The binder covered a largely helical surface of MhqR, an HTH-type transcriptional regulator from Spirochaetota, where aromatic and aliphatic side chains lie among charged ones. All structures and binding changes here were computed by a prediction model, not measured.

Target sequence: MDCRTISQDIIAAFRLKRILFGTFDSSELNHGLNRTCERILMMIWHHGTYAMNELSYDAGLEKGSLTSVIDILEKRGFVSRTRSGTDRRSYLLSATDAGSRLAGRIDTLFITHLEHILAALDEEDRKQFGSAAAIFADCSRKLGS

Starting binder: VSERELLAYYFLFFLYFLDDDDYRRFLRRRGEDDPDDEDAKAAYVIDSQRRFGRFFNAVLARQ

Predicted complex (target, then binder):
């Protein structure tokens, strides 16, 4: 497999992202979060308890930028942080009850949006799309282990 | 809900929630300034897939 093929696949993935998600908008929930804050809340919620340094790596945010996002989420009451007992320079992050309720509502909107967009495909194409997504995800899982 | 269905969902979640500036931050971390360089794009695909894999494995372990 060569770099040209991989590069063309990433371009196609960005086009697919725009087609699938260009109209998704959770602002109807009146949460007031920008896209980065929303993304970080959803990552924490799905992950459960998240070490700050691991989240910085996984989200691709510099430590200072992540700290700013977490400050906003904590001030809004969506995320709590506690000092790690094993690493004094690290914090553990988790969604609060309010953060979890918001994240669950965002998740429901996300699923509903996907169902709406994919409804334009017939049954065969929807099955093929799901299979392709699972294959890409499985490859990614193996690379991340 | 099967593991394949969870894989597909969390892959689509990761694809959607991947920040539009993520690629530009990746380029800066690597000291690269050409966003159209094919080798940089390929390296980014591997980087983002590795980060997704770490995230998904942690989510799956909690199920």
């Amino acid at each position: 497999m060569d770099c040209r093929t991989i590069s063309q696949d990433i371009i196609a993935a960005f086009r697919l992202k725009r087609i699938l998600f260009g109209t998704f908008d959770s602002s109807e929930l009146n949460h007031g979060l920008n896209r980065t804050c929303e993304r970080i809340l959803m990552m924490i919620w799905h992950h459960g308890t998240y070490a700050m340094n691991e989240l910085s790596y996984d989200a691709g945010l510099e430590k200072g930028s992540l700290t700013s996002v977490i400050d906003i989420l904590e001030k809004r009451g969506f995320v709590s942080r506690t000092r790690s007992g094993t690493d004094r320079r690290s914090y553990l992050l988790s969604a609060t009850d309010a953060g979890s309720r918001l994240a669950g509502r965002i998740d429901t909107l996300f699923i509903t949006h996907l169902e709406h967009i994919l409804a334009a495909l017939d049954e065969e194409d929807r099955k093929q799309f799901g299979s392709a997504a699972a294959i890409f995800a499985d490859c990614s899982r193996k690379l991340g282990s | 809900v099967s593991e394949r269905e969870l894989l597909a969902y969390y892959f689509l979640f990761f694809l959607y929630f991947l920040d539009d500036d993520d690629y530009r931050r990746f380029l800066r971390r690597r000291g690269e300034d050409d966003p159209d360089d094919e080798d940089a794009k390929a390296a980014y695909v591997i980087d983002s897939q590795r980060r997704f894999g770490r995230f998904f494995n942690a989510v799956l372990a909690r199920q």

## Candidate 1: K41A, R51L, N57D

The K41A/R51L/N57D variant was predicted to lose affinity. In the binder's third helix, R51 had rested on target Y57 and D58, hydrogen bonding to the D58 backbone, and N57 had touched target R141. K41 had no stable partner. Leucine cannot make that side-chain hydrogen bond, but the variant could not be placed reliably, so the cause stayed open.

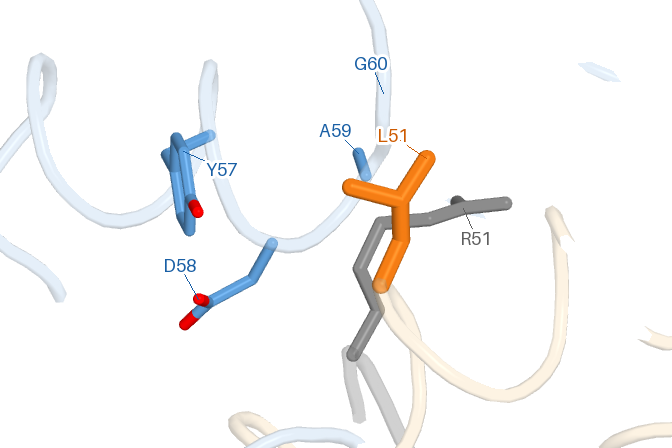
R51L beside target Y57 and D58, with the old side chain gray, the new one orange and target residues blue. In every panel, a dashed line is a polar contact in that particular model; the description keeps to bonds found in a majority of the models.

## Candidate 2: Q49M

Modeling suggested that, upon Q49M, the binder gained affinity. The third-helix glutamine had lain against target S140 and L143, and methionine kept both while adding C139. A flexible nonpolar chain probably suited this greasy spot better than an amide. Q49M entered the parent sequence.

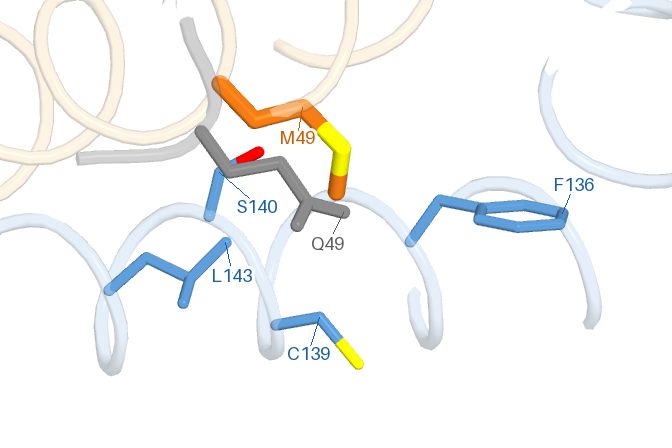
Q49M with target C139, S140 and L143.

## Candidate 3: F11L, L12V, R54K

Introducing F11L, L12V and R54K brought a predicted decline in binding. In the first helix, L11 exchanged the ring's contacts with target L16, A133, F136 and A137 for F21 and F110, while V12 lost target L114 and F129. In the third helix, K54 kept the salt bridge to target D58 but not to E54. All three side chains shrank, and any could have been responsible.

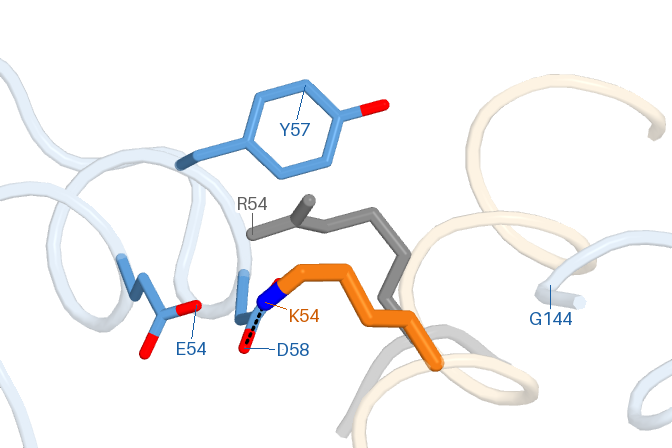
R54K with target E54, Y57 and D58.

## Candidate 4: L15W

For this binder, L15W was predicted to hinder binding. The first-helix leucine had touched target A13 and L16, and tryptophan extended that to F14, K17, L20 and F21. However, binder L7, Y9 and F11 each lost a contact, so fitting the large ring may have unsettled the rest of the helix.

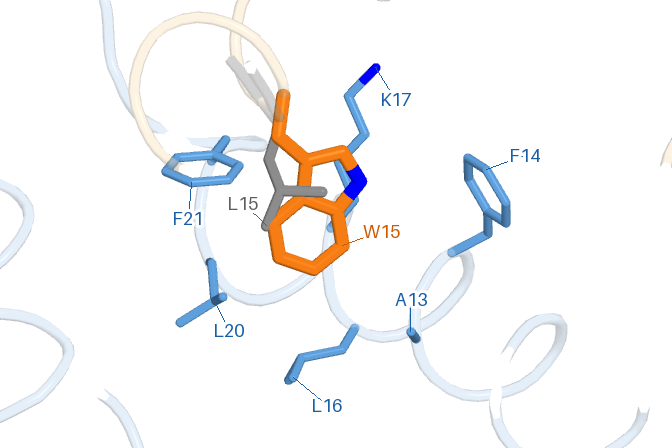
L15W among target A13, L16, K17 and F21.

## Candidate 5: D39E

Once D39E was made, the modeled interaction was about as strong as the parent's. Binder D39, in the third helix, had formed a salt bridge with target R4, whereas the longer glutamate found no lasting partner. That bridge seemed dispensable, and the mutation was not kept.

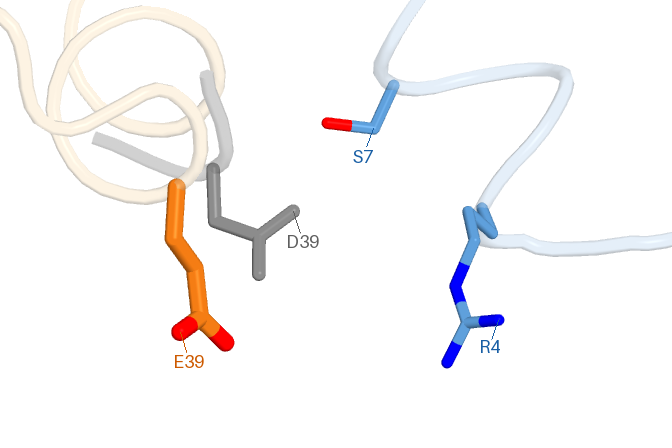
D39E near target R4 and S7.

## Candidate 6: L7A

All told, the L7A variant was predicted to bind much like the parent. This first-helix leucine had leaned on target A134, A137, D138 and R141, a patch that alanine only grazed. The packing apparently mattered little in this pose. Leucine stayed.

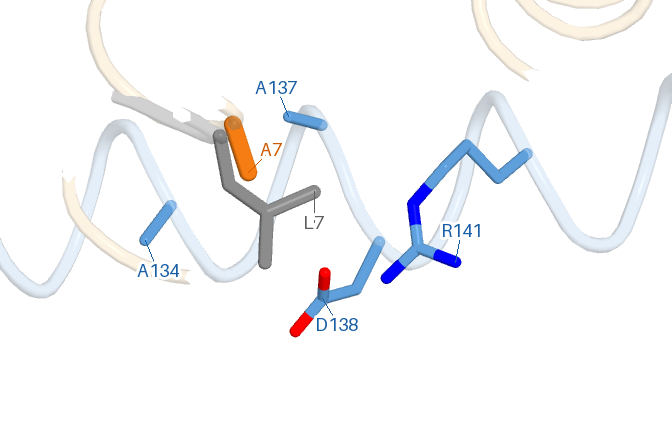
L7A facing target A134, A137, D138 and R141.

## Candidate 7: F13Y

The F13Y variant roughly kept its predicted affinity. The first-helix ring still met target M42 and H46, traded M43 for F110, and gained a hydrogen bond to D107. Binder Y9 meanwhile lost its bond to target H46, perhaps offsetting the gain. The parent was unchanged.

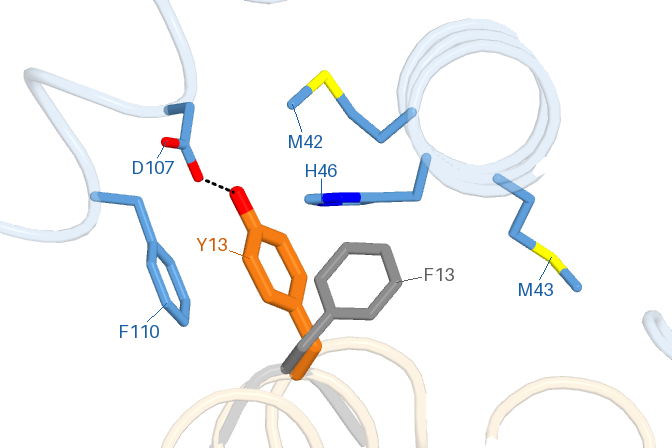
F13Y with target M42, H46, D107 and F110.

## Candidate 8: E38L

Modeling suggested that the binder retained about the same affinity with E38L. Glutamate in the third helix had touched target I11, and leucine touched both I11 and Q8. Extra hydrophobicity here brought no evident benefit and was not carried forward.

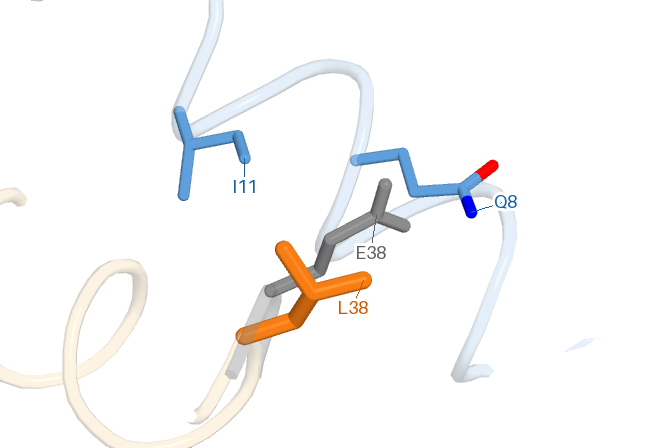
E38L beside target Q8 and I11.

## Candidate 9: Y10F

With Y10F came a predicted improvement in binding. The first-helix tyrosine had hydrogen bonded to target H46. Without the hydroxyl, the binder repositioned and the ring settled against target F129, A133 and F136. Binder L7 also reached target F129, and binder R4 paired with target E115. A fully nonpolar ring probably favored this hydrophobic site. Y10F joined Q49M in the parent sequence.

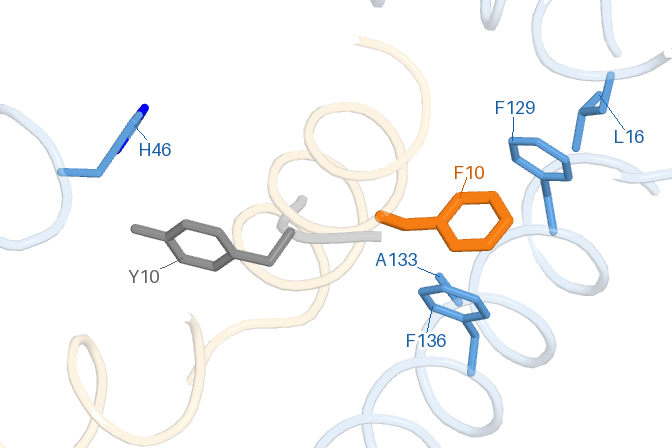
Y10F with target H46, F129, A133 and F136.

## Candidate 10: F13Y, L15K, L18D

Together, F13Y, L15K and L18D severely hindered predicted binding. Position 13, now against target F136, kept that contact. K15 lost target F21 and the backbone bond to K17, while D18, in the following loop, lost its packing on target A13 and K17. Placing two charges against nonpolar surface was a plausible cause, though neither was tested alone.

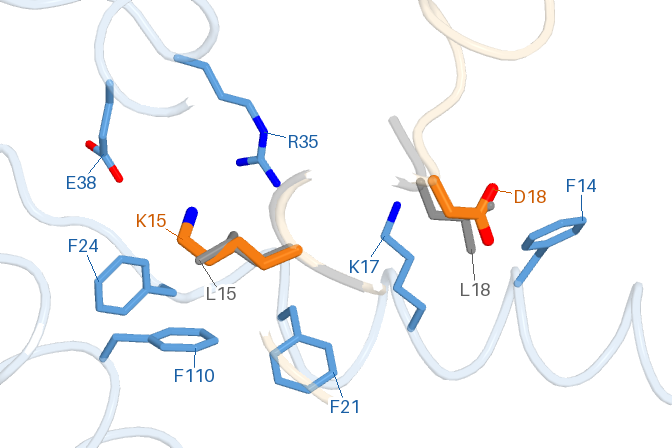
L15K and L18D near target F14, K17, F21 and F110.

## Candidate 11: L6S, F56W, V59A

Once L6S, F56W and V59A were made, the modeled interaction was badly undermined. S6, in the first helix, gave up leucine's contact with target A134. In the third helix, the ring at 56 moved from target R141 to H46, and position 59 remained peripheral. The binder shifted, pulling its F10 off target F129 and its R4 off target E115. No single mutation could be blamed.

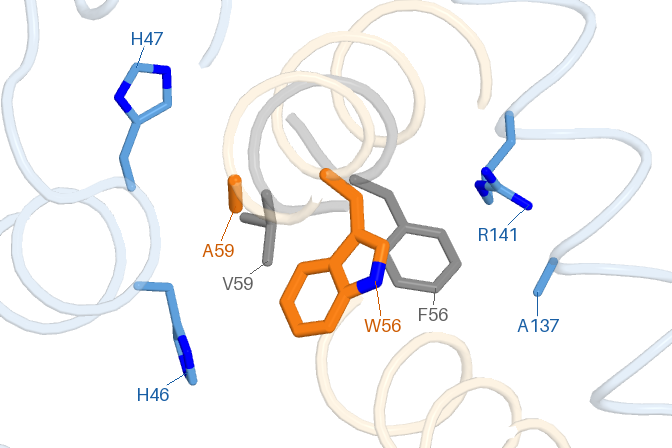
F56W and V59A with target H46, H47 and R141.

## Candidate 12: E38D

Overall, the E38D variant was predicted to bind more weakly. Both acids touched target I11, so local contacts did not explain the result. The binder did shift, with its L7 leaving target F129 for its earlier A134/A137 patch and its R4 losing target E115.

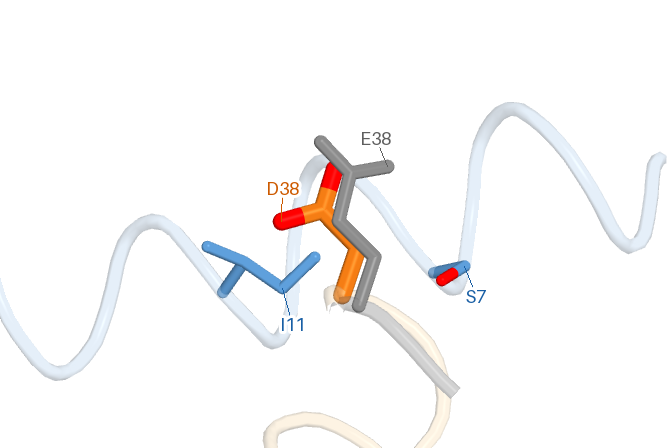
E38D near target S7 and I11.

## Candidate 13: F52Y

The F52Y variant lost predicted affinity. The third-helix phenylalanine had sat against target F136 and S140, whereas tyrosine hydrogen bonded to target R39 in a shifted pose, again without the E115 salt bridge. As at position 10, a hydroxyl seemed to draw the ring away from nonpolar packing.

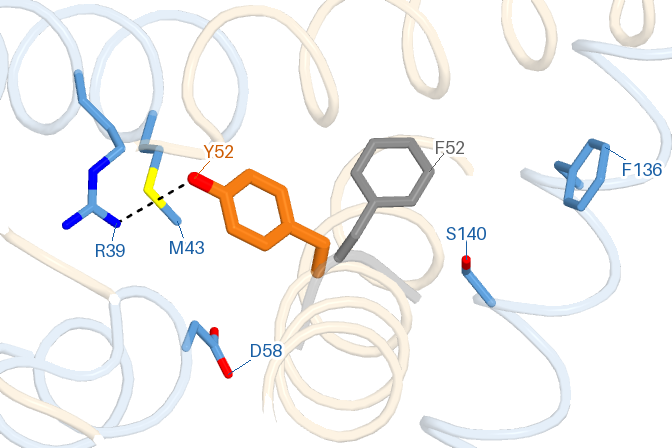
F52Y with target R39, F136 and S140.

## Candidate 14: G53F

Modeling suggested that G53F cost the binder affinity. The third-helix glycine had only brushed target S140, R141 and G144. Phenylalanine pressed on S140, and the binder moved, losing the contacts of its R4 with target E115 and its L7 with target F129. There was probably too little room for a ring.

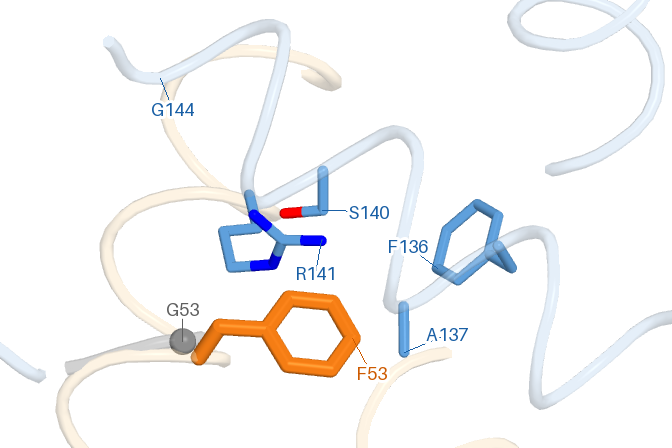
G53F facing target S140, R141 and G144.

## Candidate 15: R4A

Introducing R4A gave a decline in computed binding. Alanine, early in the first helix, could not replace the salt bridge to target E115 and only skimmed A134. Binder L7 also left target F129, suggesting that the arginine helped anchor this end of the helix.

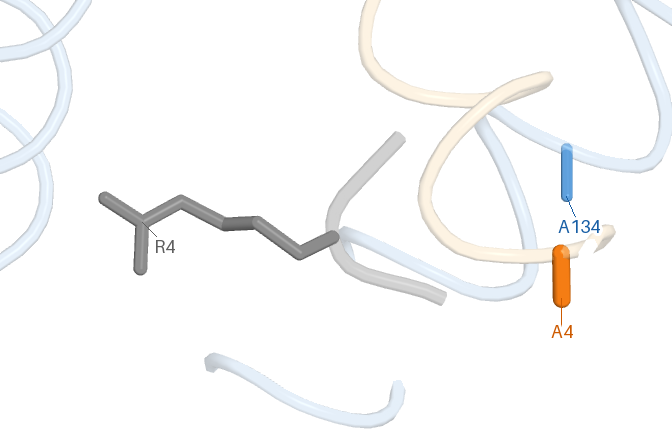
R4A near target A134, with the old binder laid onto the new pose.

## Candidate 16: F13Y, L15W, E38D

In combination, F13Y, L15W and E38D were predicted to help binding. Y13 stayed on target F136 and D38 on target I11. W15 kept leucine's contacts with target K17, F21, F24 and F110, adding packing and a backbone hydrogen bond with R35. Binder L7 also reached target L118.

Singly, F13Y had been predicted neutral and the other two harmful, although F13Y and L15W were tested before Y10F altered the pose. Tryptophan may have fitted better in its new surroundings, but no one mutation could take the credit. All three entered the parent sequence.

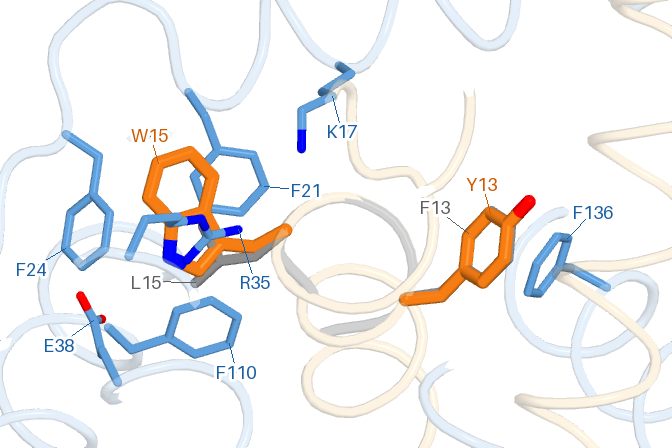
L15W and F13Y with target F21, F24, R35, F110 and F136.

## Candidate 17: D22Y

Once D22Y was made, the predicted interaction was weakened. The second-helix aspartate had hardly reached target R39, A59 and G60. Tyrosine hydrogen bonded to R39 and lay against L61, but binder L18 lost its packing on target K17 and binder Y23 lost target F14. Those losses, or removing an acid near an arginine, may have outweighed the gains.

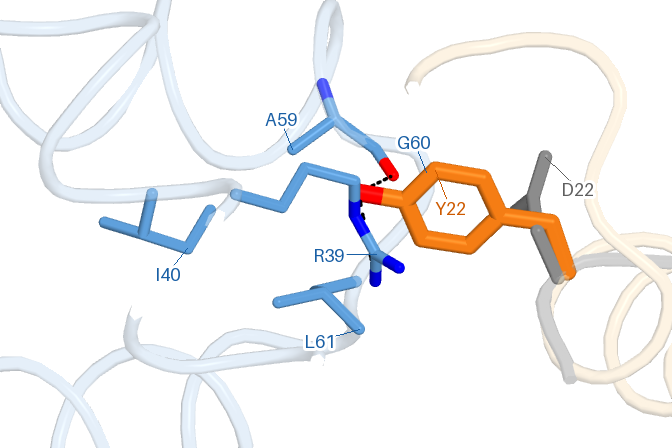
D22Y beside target R39, G60 and L61.

## What the predictions favored

The best design was candidate 16, carrying Y10F, F13Y, L15W, E38D and Q49M. It had a confidently modeled interface and far better predicted binding than the start.

Final binder: VSERELLAYFFLYFWYFLDDDDYRRFLRRRGEDDPDDDDAKAAYVIDSMRRFGRFFNAVLARQ

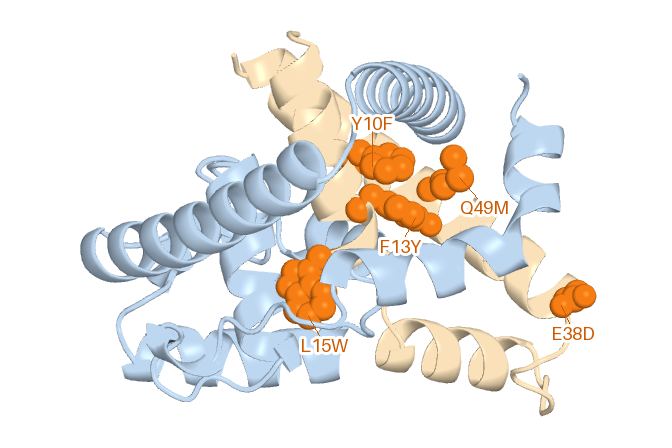
The final complex, with the target pale blue, the binder pale orange and side chains differing from the start as orange spheres.

The predictions favored a hydrophobic first helix, with binder L7, F10 and F11 against the target surface around L114, F129 and F136, and a large nonpolar residue at 15 against target F21, F24 and F110. On the third helix, they favored methionine at 49 by target L143, phenylalanine at 52 by target F136, and room left by glycine at 53. At the edges, binder R4 paired with target E115, and binder R54 with target E54 and D58.

They disfavored hydroxyls on the rings at 10 and 52, bulk at 53, tyrosine at 22, alanine at 4 and, less certainly, charges at 15 and 18. Additional contacts at one position did not ensure better predicted binding, and a mutation's value depended on the pose and on the mutations that came with it.